# A minibinder against the bacterial UPF0102 protein A3D19_03615

Target sequence: MNQKDVGRLGETIARRYVEHHGYKIIHTNWHCHWGELDIVGSKQKRLYFFEVKTRQTDVLDSVSHHKLKHLFRTIQFYLKKYHHSFENFQVDFIGVELKHDAPKIIHLENVLEERI

Starting binder sequence: MSEEEKEREKREQREKLEKIMDEIDRLIDELDESKDKEEQKKLIKELEEAIEELQEEAGKRRLHGWGLEASFKLRINLLIIFARMLIRTVRAQ

In silico complex, binder last:
Amino acid sequence: MNQKDVGRLGETIARRYVEHHGYKIIHTNWHCHWGELDIVGSKQKRLYFFEVKTRQTDVLDSVSHHKLKHLFRTIQFYLKKYHHSFENFQVDFIGVELKHDAPKIIHLENVLEERI
Amino acid sequence: MSEEEKEREKREQREKLEKIMDEIDRLIDELDESKDKEEQKKLIKELEEAIEELQEEAGKRRLHGWGLEASFKLRINLLIIFARMLIRTVRAQ
């Protein structure tokens, strides 16, 4: 299975996880010139940007400022384009590890939250 | 205060906020591209000052009791979060 097929399978698994846990999906694979948003969802007046990673190292690397800049610009463009009544937002990472018998899912909530 | 005056002040506040946000966007790009430590220190100070100005102007609408649309509030918060993350990253290098 090539990397493109791994990515598509991981996103499908993540979408199903999101739906199963009660989020309403608003967009999938939304894009603009800055980049792409994997899954945009909502739950209780909170907007969720789920970023899907199919390798464990991608989750750790994705929190660096260089890689987050494109995500930040993409979200800014999304928020400017759509009018909504959501009171808060958060960015979550969903790690999907494809194993021989079953996928392993790691859901990191609110990864942009400042730590004291 | 009349309803017309309230709407004018809301529009003016929004315009001021957008100008400050544009400045923060520019400073983020300059800081991200900078490789000189003295230039980085200057840009960080400017960015911190712009963040404070943004928060002060946004706070004025809280004092007056009228609000901006929800999507605009989220845009402000996202920008501040990212700007502060960039500052921390650069200082740690």
């Amino acid at each position: 299975m090539n990397q493109k097929d791994v990515g598509r399978l991981g996103e499908t698994i993540a979408r199903r996880y999101v739906e199963h846990h009660g989020y309403k999906i608003i967009h999938t694979n939304w894009h603009c010139h800055w980049g792409e948003l994997d899954i945009v969802g909502s739950k209780q007046k909170r907007l969720y940007f789920f970023e899907v990673k199919t390798r464990q190292t991608d989750v750790l690397d994705s929190v660096s400022h260089h890689k987050l800049k494109h995500l930040f610009r993409t979200i800014q463009f999304y928020l400017k384009k759509y009018h909504h009544s959501f009171e808060n937002f958060q960015v979550d990472f969903i790690g999907v590890e494809l194993k021989h018998d079953a996928p392993k899912i790691i859901h990191l909530e609110n990864v942009l939250e400042e730590r004291i | 205060m009349s309803e017309e005056e309230k709407e004018r002040e809301k529009r003016e506040q929004r315009e001021k906020l957008e100008k400050i946000m544009d400045e923060i966007d520019r400073l983020i790009d300059e800081l991200d591209e900078s490789k000189d430590k003295e230039e980085q220190k200057k840009l960080i100070k400017e960015l911190e000052e712009a963040i404070e100005e943004l928060q002060e102007e946004a706070g004025k609408r809280r004092l007056h009791g009228w609000g901006l649309e929800a999507s605009f509030k989220l845009r402000i918060n996202l920008l501040i979060i990212f700007a502060r993350m960039l500052i921390r990253t650069v200082r740690a290098q």

All structures and binding outcomes here are computed predictions, not measurements.

## D25->T/L78->I

In the starting binder, D25 on helix 1 forms a salt bridge with target R73, and L78 on helix 3 rests against target F72, I75, Q76 and F89. After D25->T/L78->I, predicted binding deteriorates sharply, so the starting design remains the running best.

T25 only grazes target R73, and I78 loses target Q76, although binder A70 gains target E87. The lost salt bridge or the different shape of isoleucine could be responsible; this variant cannot separate them.

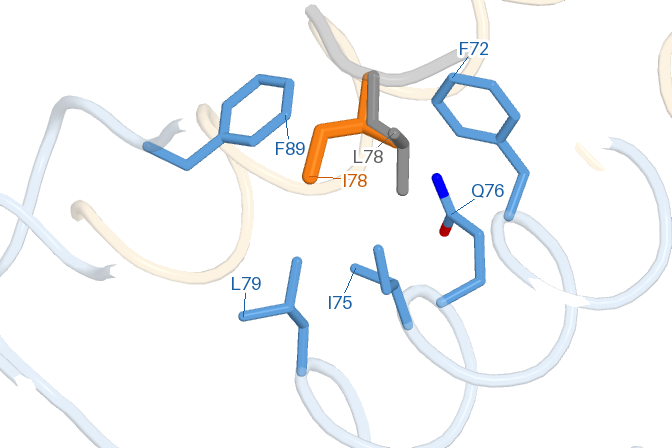
Binder L78->I beside target F72, I75, Q76 and F89, with the old side chain gray, the new one orange and target residues blue. Each close-up shows one of several predicted models, with close polar atoms joined by dashes; some don't hold up in repeat predictions, and the text doesn't count them.

## E69->P

Binder E69, in the loop before helix 3, hydrogen-bonds to target H83. The E69->P form is predicted to perform on a par with the running best and is not kept.

Proline loses the hydrogen bond and merely brushes the histidine, which suggests that the bond contributes little.

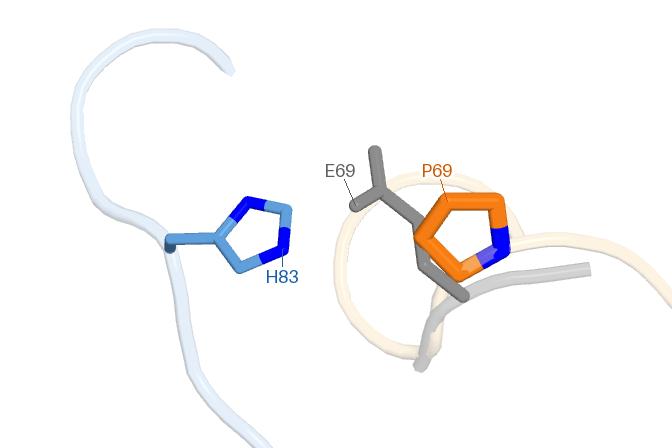
Binder E69->P beside target H83.

## L78->W/F82->N

Binder L78 meets target F72, I75, Q76 and F89, while binder F82, a helical turn away, lies against target K69 and F72. Of the running best and this variant, the running best is by far the better predicted binder and stays.

No reliable binding arrangement emerges. Tryptophan may be too bulky, and asparagine removes a broad nonpolar surface, but neither effect is isolated.

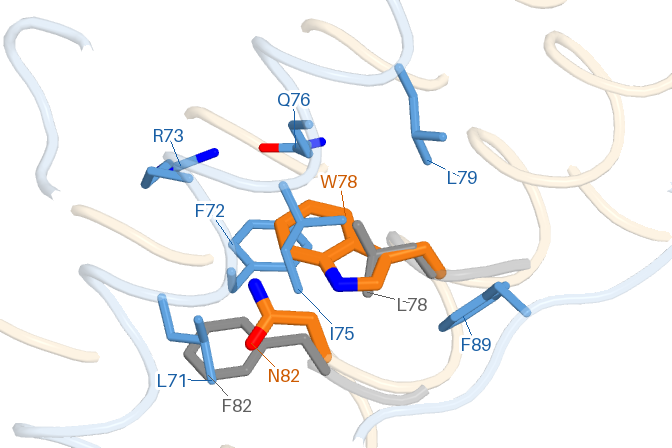
Binder L78->W/F82->N laid onto the earlier design's pose, near target L71, F72, I75 and F89.

## L78->R

Binder L78 now changes alone, amid target F72, I75, Q76 and F89. Following L78->R, the complex is predicted to be much less stable, and leucine is retained.

The binder cannot be placed on the target with confidence. A likely cause is the cost of stripping water from a charged group to bury it among mostly hydrophobic neighbors.

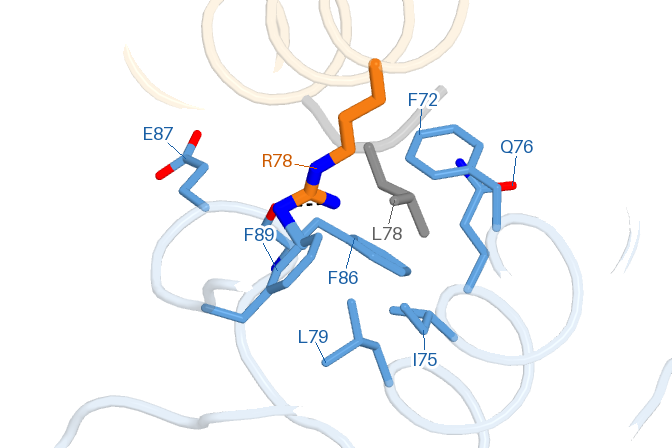
Binder L78->R with target F72, I75, L79 and F89.

## R75->F/T89->L

On helix 3, binder R75 touches target L79 and K80, close to the lysine's like charge, and binder T89 touches target H65. After both replacements, predicted binding remains comparable, and neither is carried forward.

F75 removes the charge conflict and adds target Q76, while L89 adds target L68. Helix 1 gains contacts, but binder E69, A70 and F82 lose some. Gains and losses may simply cancel.

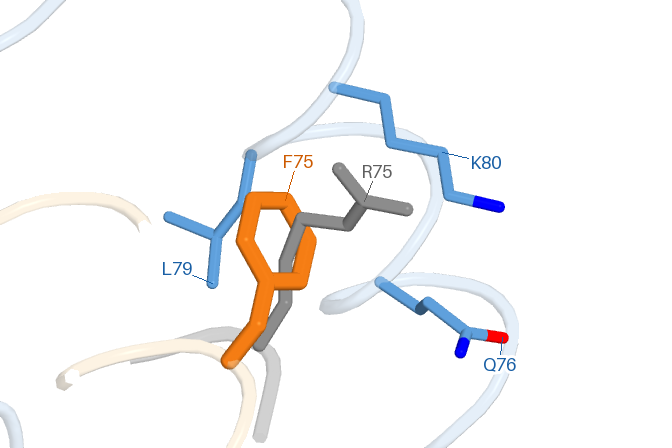
Binder R75->F beside target Q76, L79 and K80.

## I81->W

Binder I81, on helix 3, scarcely reaches target F89 and L112. The I81->W form is expected to bind about as well as the running best, which is unchanged.

Tryptophan lies against target L112 and hydrogen-bonds to its backbone. Helix 1 also gains contacts, while binder E69 loses its bond to target H83. The contacts do not explain why these additions bring no benefit.

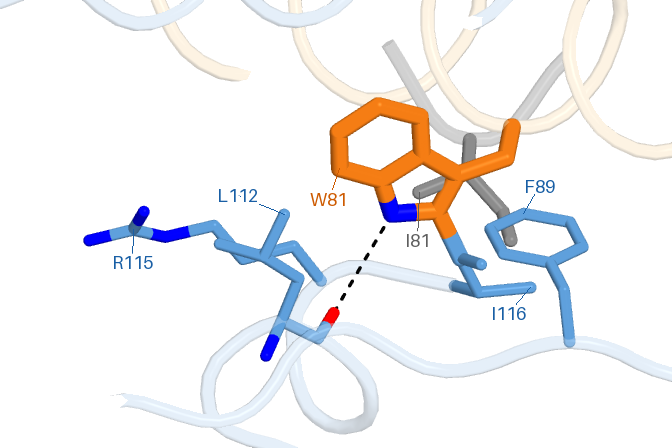
Binder I81->W with target F89, L112, R115 and I116.

## L79->I

Binder L79, on helix 3, leans on target F72. Between the running best and the L79->I variant, the better predicted binder is the variant, which becomes the running best.

Isoleucine keeps the contact, and binder I28 on helix 1 now meets the same ring. The two side chains are isomers, so the gain probably comes from shape: branching nearer the backbone may let both helices settle around target F72.

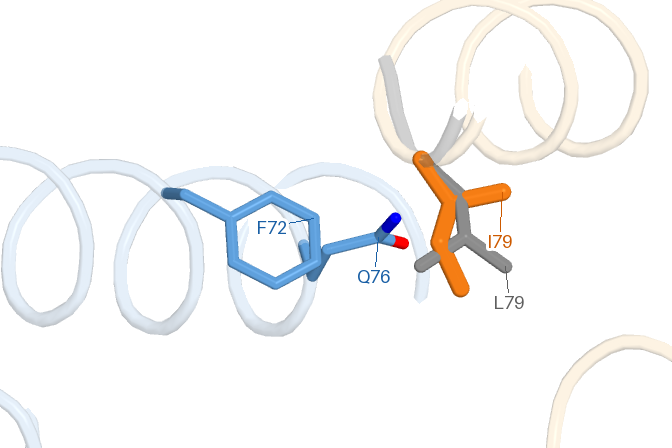
Binder L79->I beside target F72 and Q76.

## A70->P/M85->F

Binder A70, at the start of helix 3, touches target S85, and binder M85, farther along, touches target L68. Following A70->P/M85->F, the modelled complex is more stable, and both replacements are carried forward.

P70 keeps alanine's contact, while F85 spans target H65, L68 and L112. Binder D32, L74 and L78 also gain contacts. The aromatic ring plausibly fills more of the interface, and proline may steady the first turn of the helix, but their shares are unknown.

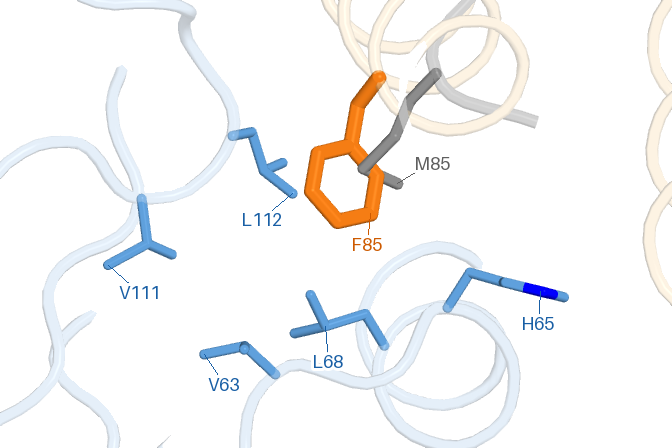
Binder M85->F among target H65, L68 and L112.

## P70->A/I79->L

Binder P70 contacts target S85, and binder I79 contacts target F72; both return to their starting identities while F85 stays. Predicted binding deteriorates greatly, so the reversions are dropped.

A70 still touches target S85, but binder L79 only skims target Q76. Target F72 also loses binder I28, though it gains binder I81. This fits a role for I79 in seating the helices, and suggests that F85 alone does not sustain the earlier gains.

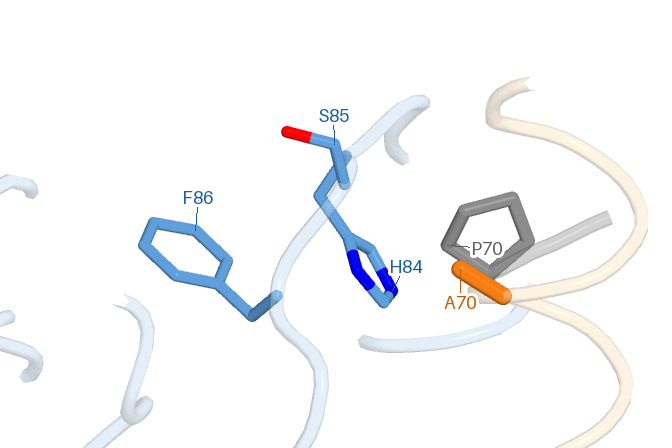
Binder P70->A near target H84, S85 and F86.

## D32->N/L74->Y

Binder D32, on helix 1, hydrogen-bonds to target H65 and H66 and forms a salt bridge with target K69. Binder L74, on helix 3, nestles among target L79, H84 and F86 through F89. The D32->N/L74->Y form is predicted to perform far worse than the running best and is discarded.

The model finds no dependable placement. Asparagine gives up the negative charge, and tyrosine may overfill the leucine's niche; either could disrupt docking.

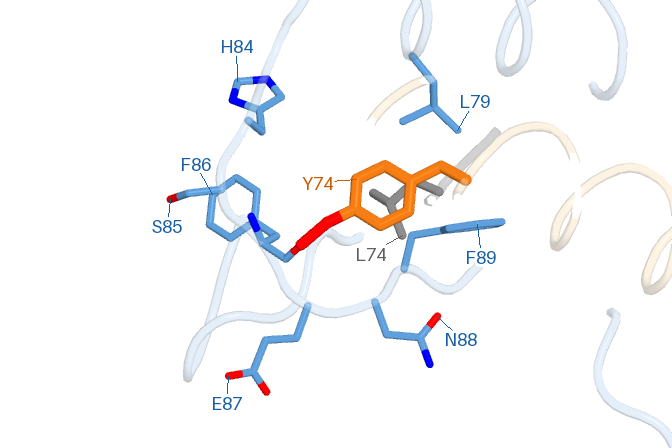
Binder L74->Y among target L79, H84, F86 and F89.

## D25->M/E48->L

Binder D25 now has a salt bridge and a backbone hydrogen bond with target R73, and also bonds to target Q76. Binder E48, on helix 2, makes no lasting target contact. Of the two designs, the running best is predicted to bind much better and is retained.

M25 lies against target F72 and R73 without those polar links, and L48 stays out of contact. Losing the links is the more direct explanation, although L48 could affect the binder's own fold.

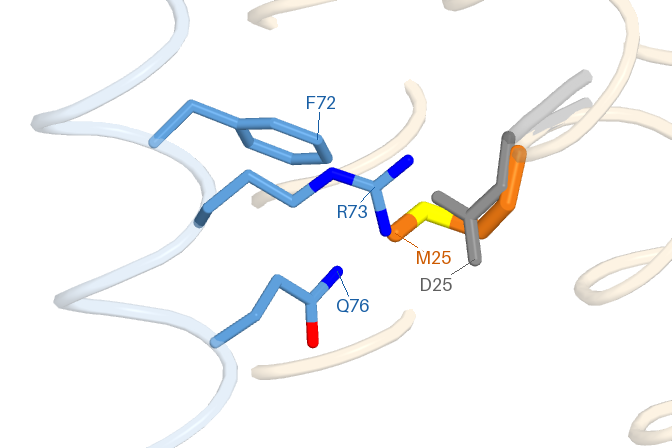
Binder D25->M beside target F72, R73 and Q76.

## R75->Y/I81->V

Binder R75 sits against target L79 and the like-charged K80, and binder I81 now contacts target F89 and L112. Following these replacements, the computed complex is less stable, and neither is kept.

Y75 hydrogen-bonds to target Q76 and K80, and V81 adds target E113. However, binder D32, L78 and F85 lose target H66, L79 and H65, respectively. The local gains may come at the expense of the wider fit.

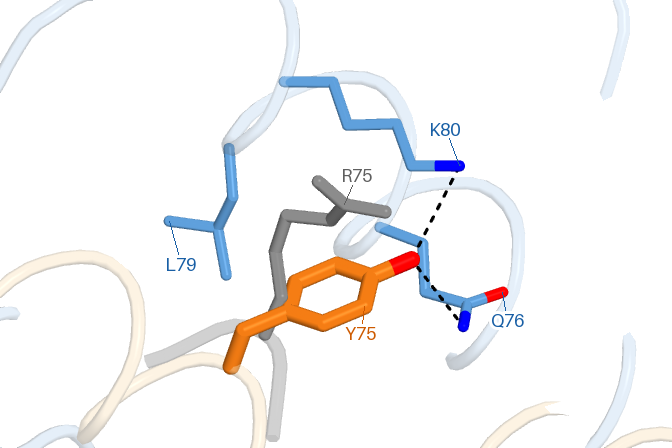
Binder R75->Y beside target Q76, L79 and K80.

## D25->N/L78->F

Binder D25 makes polar links to target R73 and Q76, while binder L78 is surrounded by target F72, I75, Q76, L79 and F89. After D25->N/L78->F, predicted binding improves, and this variant becomes the running best.

N25 gives up the salt bridge but still touches target R73 and hydrogen-bonds to target Q76. F78 keeps the leucine's partners, and binder I79, F82 and L86 gain target Q76, L71 and L68, respectively, as some other contacts lapse. Phenylalanine probably fills the hydrophobic patch more fully, although the gain belongs to the pair.

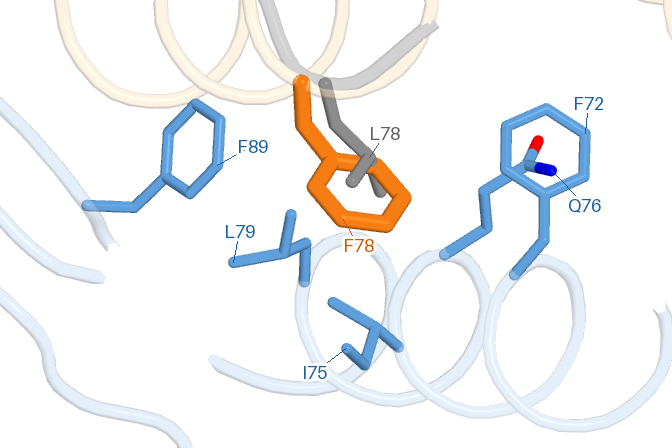
Binder L78->F among target F72, I75, Q76, L79 and F89.

## F78->Q

The ring of binder F78 contacts target F72, I75, Q76, L79 and F89. The F78->Q form is predicted to perform worse than the running best, so phenylalanine stays.

Glutamine reaches the same residues and adds a hydrogen bond to the backbone of target F72, while binder I28, I79 and F82 each lose a neighbor. That bond apparently cannot repay the cost of putting a polar amide where the ring was.

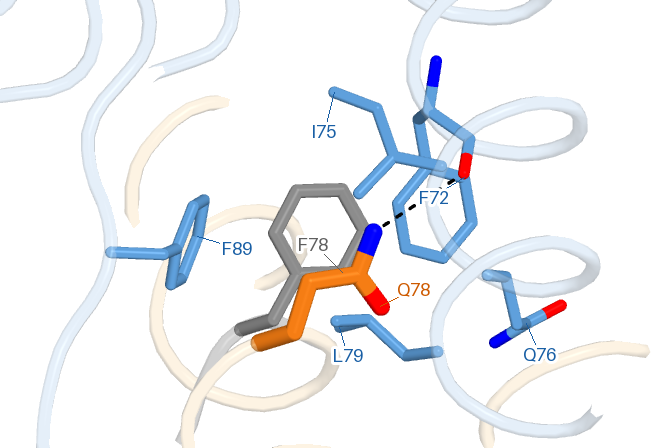
Binder F78->Q among target F72, I75, Q76, L79 and F89.

## I79->E/Q93->R

Binder I79 rests on target F72 and Q76, and the binder's terminal Q93 hydrogen-bonds to target H65. Compared with this variant, the running best is the better predicted binder by a wide margin and keeps its place.

R93 preserves the bond to the histidine. E79 hydrogen-bonds to target Q76 but leaves target F72, and binder F82 loses target L71 and L112. A charge within this hydrophobic cluster is the likelier cause, though it is not tested alone.

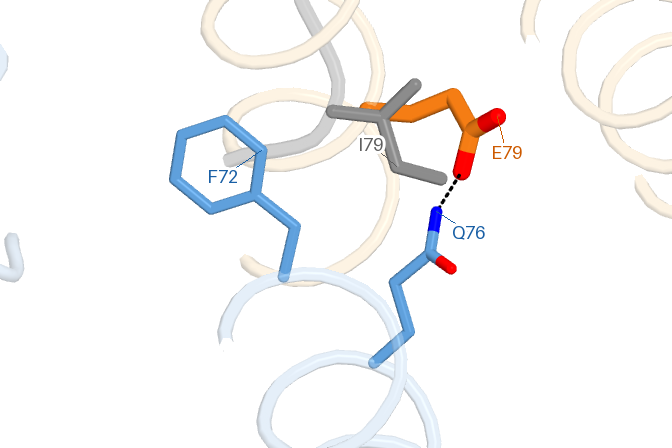
Binder I79->E beside target F72 and Q76.

## D32->E

Binder D32 hydrogen-bonds to target H66 and pairs with the charge of target K69. Following D32->E, the complex is predicted to be less stable, and aspartate is retained.

Glutamate still touches target K69 but makes neither polar interaction, and binder D29 loses its own salt bridge to that lysine. The charge is unchanged, so the extra methylene probably carries the carboxylate out of position.

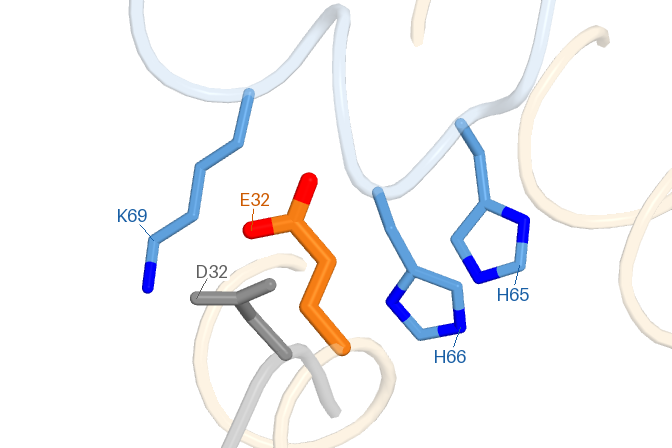
Binder D32->E near target H65, H66 and K69.

## F82->V/F85->M

Binder F82 contacts target L68, L71, F72 and L112, and binder F85 shares target L68 and L112. Predicted binding deteriorates after F82->V/F85->M, so both rings stay.

V82 reaches only target F72, while M85 shifts to target V63, S64, F72 and L112. Neither covers target L68, and helix 1 loses contacts too. The short valine and flexible methionine together seem to fit this surface less well than the rings.

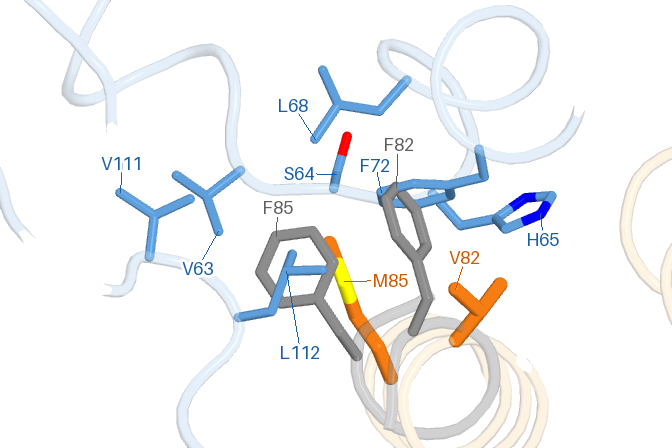
Binder F82->V/F85->M with target V63, S64, L68, F72 and L112.

## D29->E/E69->S

Binder D29, on helix 1, forms salt bridges with target K69 and R73, while binder E69 hardly reaches target H83. The D29->E/E69->S form is expected to bind worse than the running best and is set aside.

E29 keeps only the bridge to target R73, and S69 has no persistent contact. Binder E33 picks up target K69, but binder D32 loses its bond to target H66. Because E69->P made little difference earlier, the longer acid at position 29 is the more probable cause.

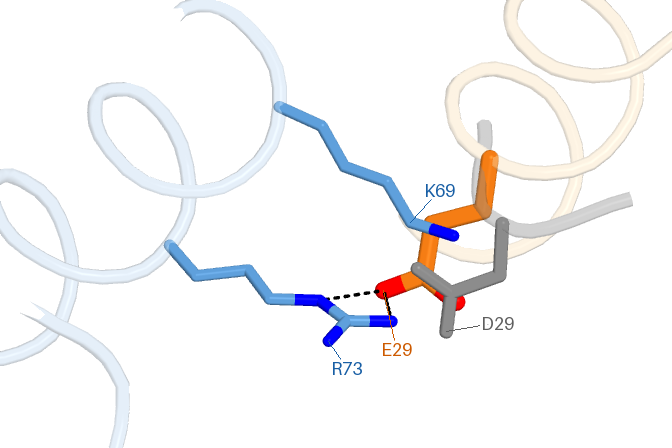
Binder D29->E beside target K69 and R73.

## The final design

The best design carries D25->N/A70->P/L78->F/L79->I/M85->F. It is predicted to bind far better than the starting design, and its interface is modelled with confidence.

Final binder sequence: MSEEEKEREKREQREKLEKIMDEINRLIDELDESKDKEEQKKLIKELEEAIEELQEEAGKRRLHGWGLEPSFKLRINFIIIFARFLIRTVRAQ

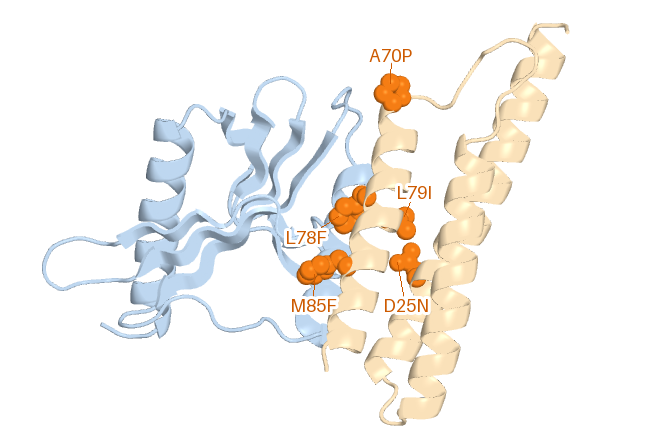
The whole final complex, with the target pale blue, the binder pale orange and side chains that differ from the start as orange spheres.

## What this target wants from a binder

The predictions favor a closely fitted hydrophobic face on helix 3, covering target L68, F72, I75, F89 and L112. On the binder, that means phenylalanine at 78, 82 and 85, isoleucine at 79 and leucine at 74, although the evidence for 74, 82 and 85 comes from paired replacements. Proline at 70 accompanies the favored design without being isolated.

On helix 1, they favor short polar side chains around binder I28, which meets target F72. Aspartates at 29 and 32 suit the patch formed by target H66, K69 and R73. At 25, asparagine keeps a hydrogen bond to target Q76, and a charge appears dispensable.

The predictions disfavor arginine or glutamine at binder position 78 and glutamate at 32. Paired replacements also caution against glutamate at 29 or 79, tyrosine at 74, tryptophan at 78 and small side chains at 82. Added hydrogen bonds from binder positions 75, 78, 79 and 81 come with no predicted gain, so preserving the hydrophobic fit and the reach of the aspartates takes priority over collecting new contacts.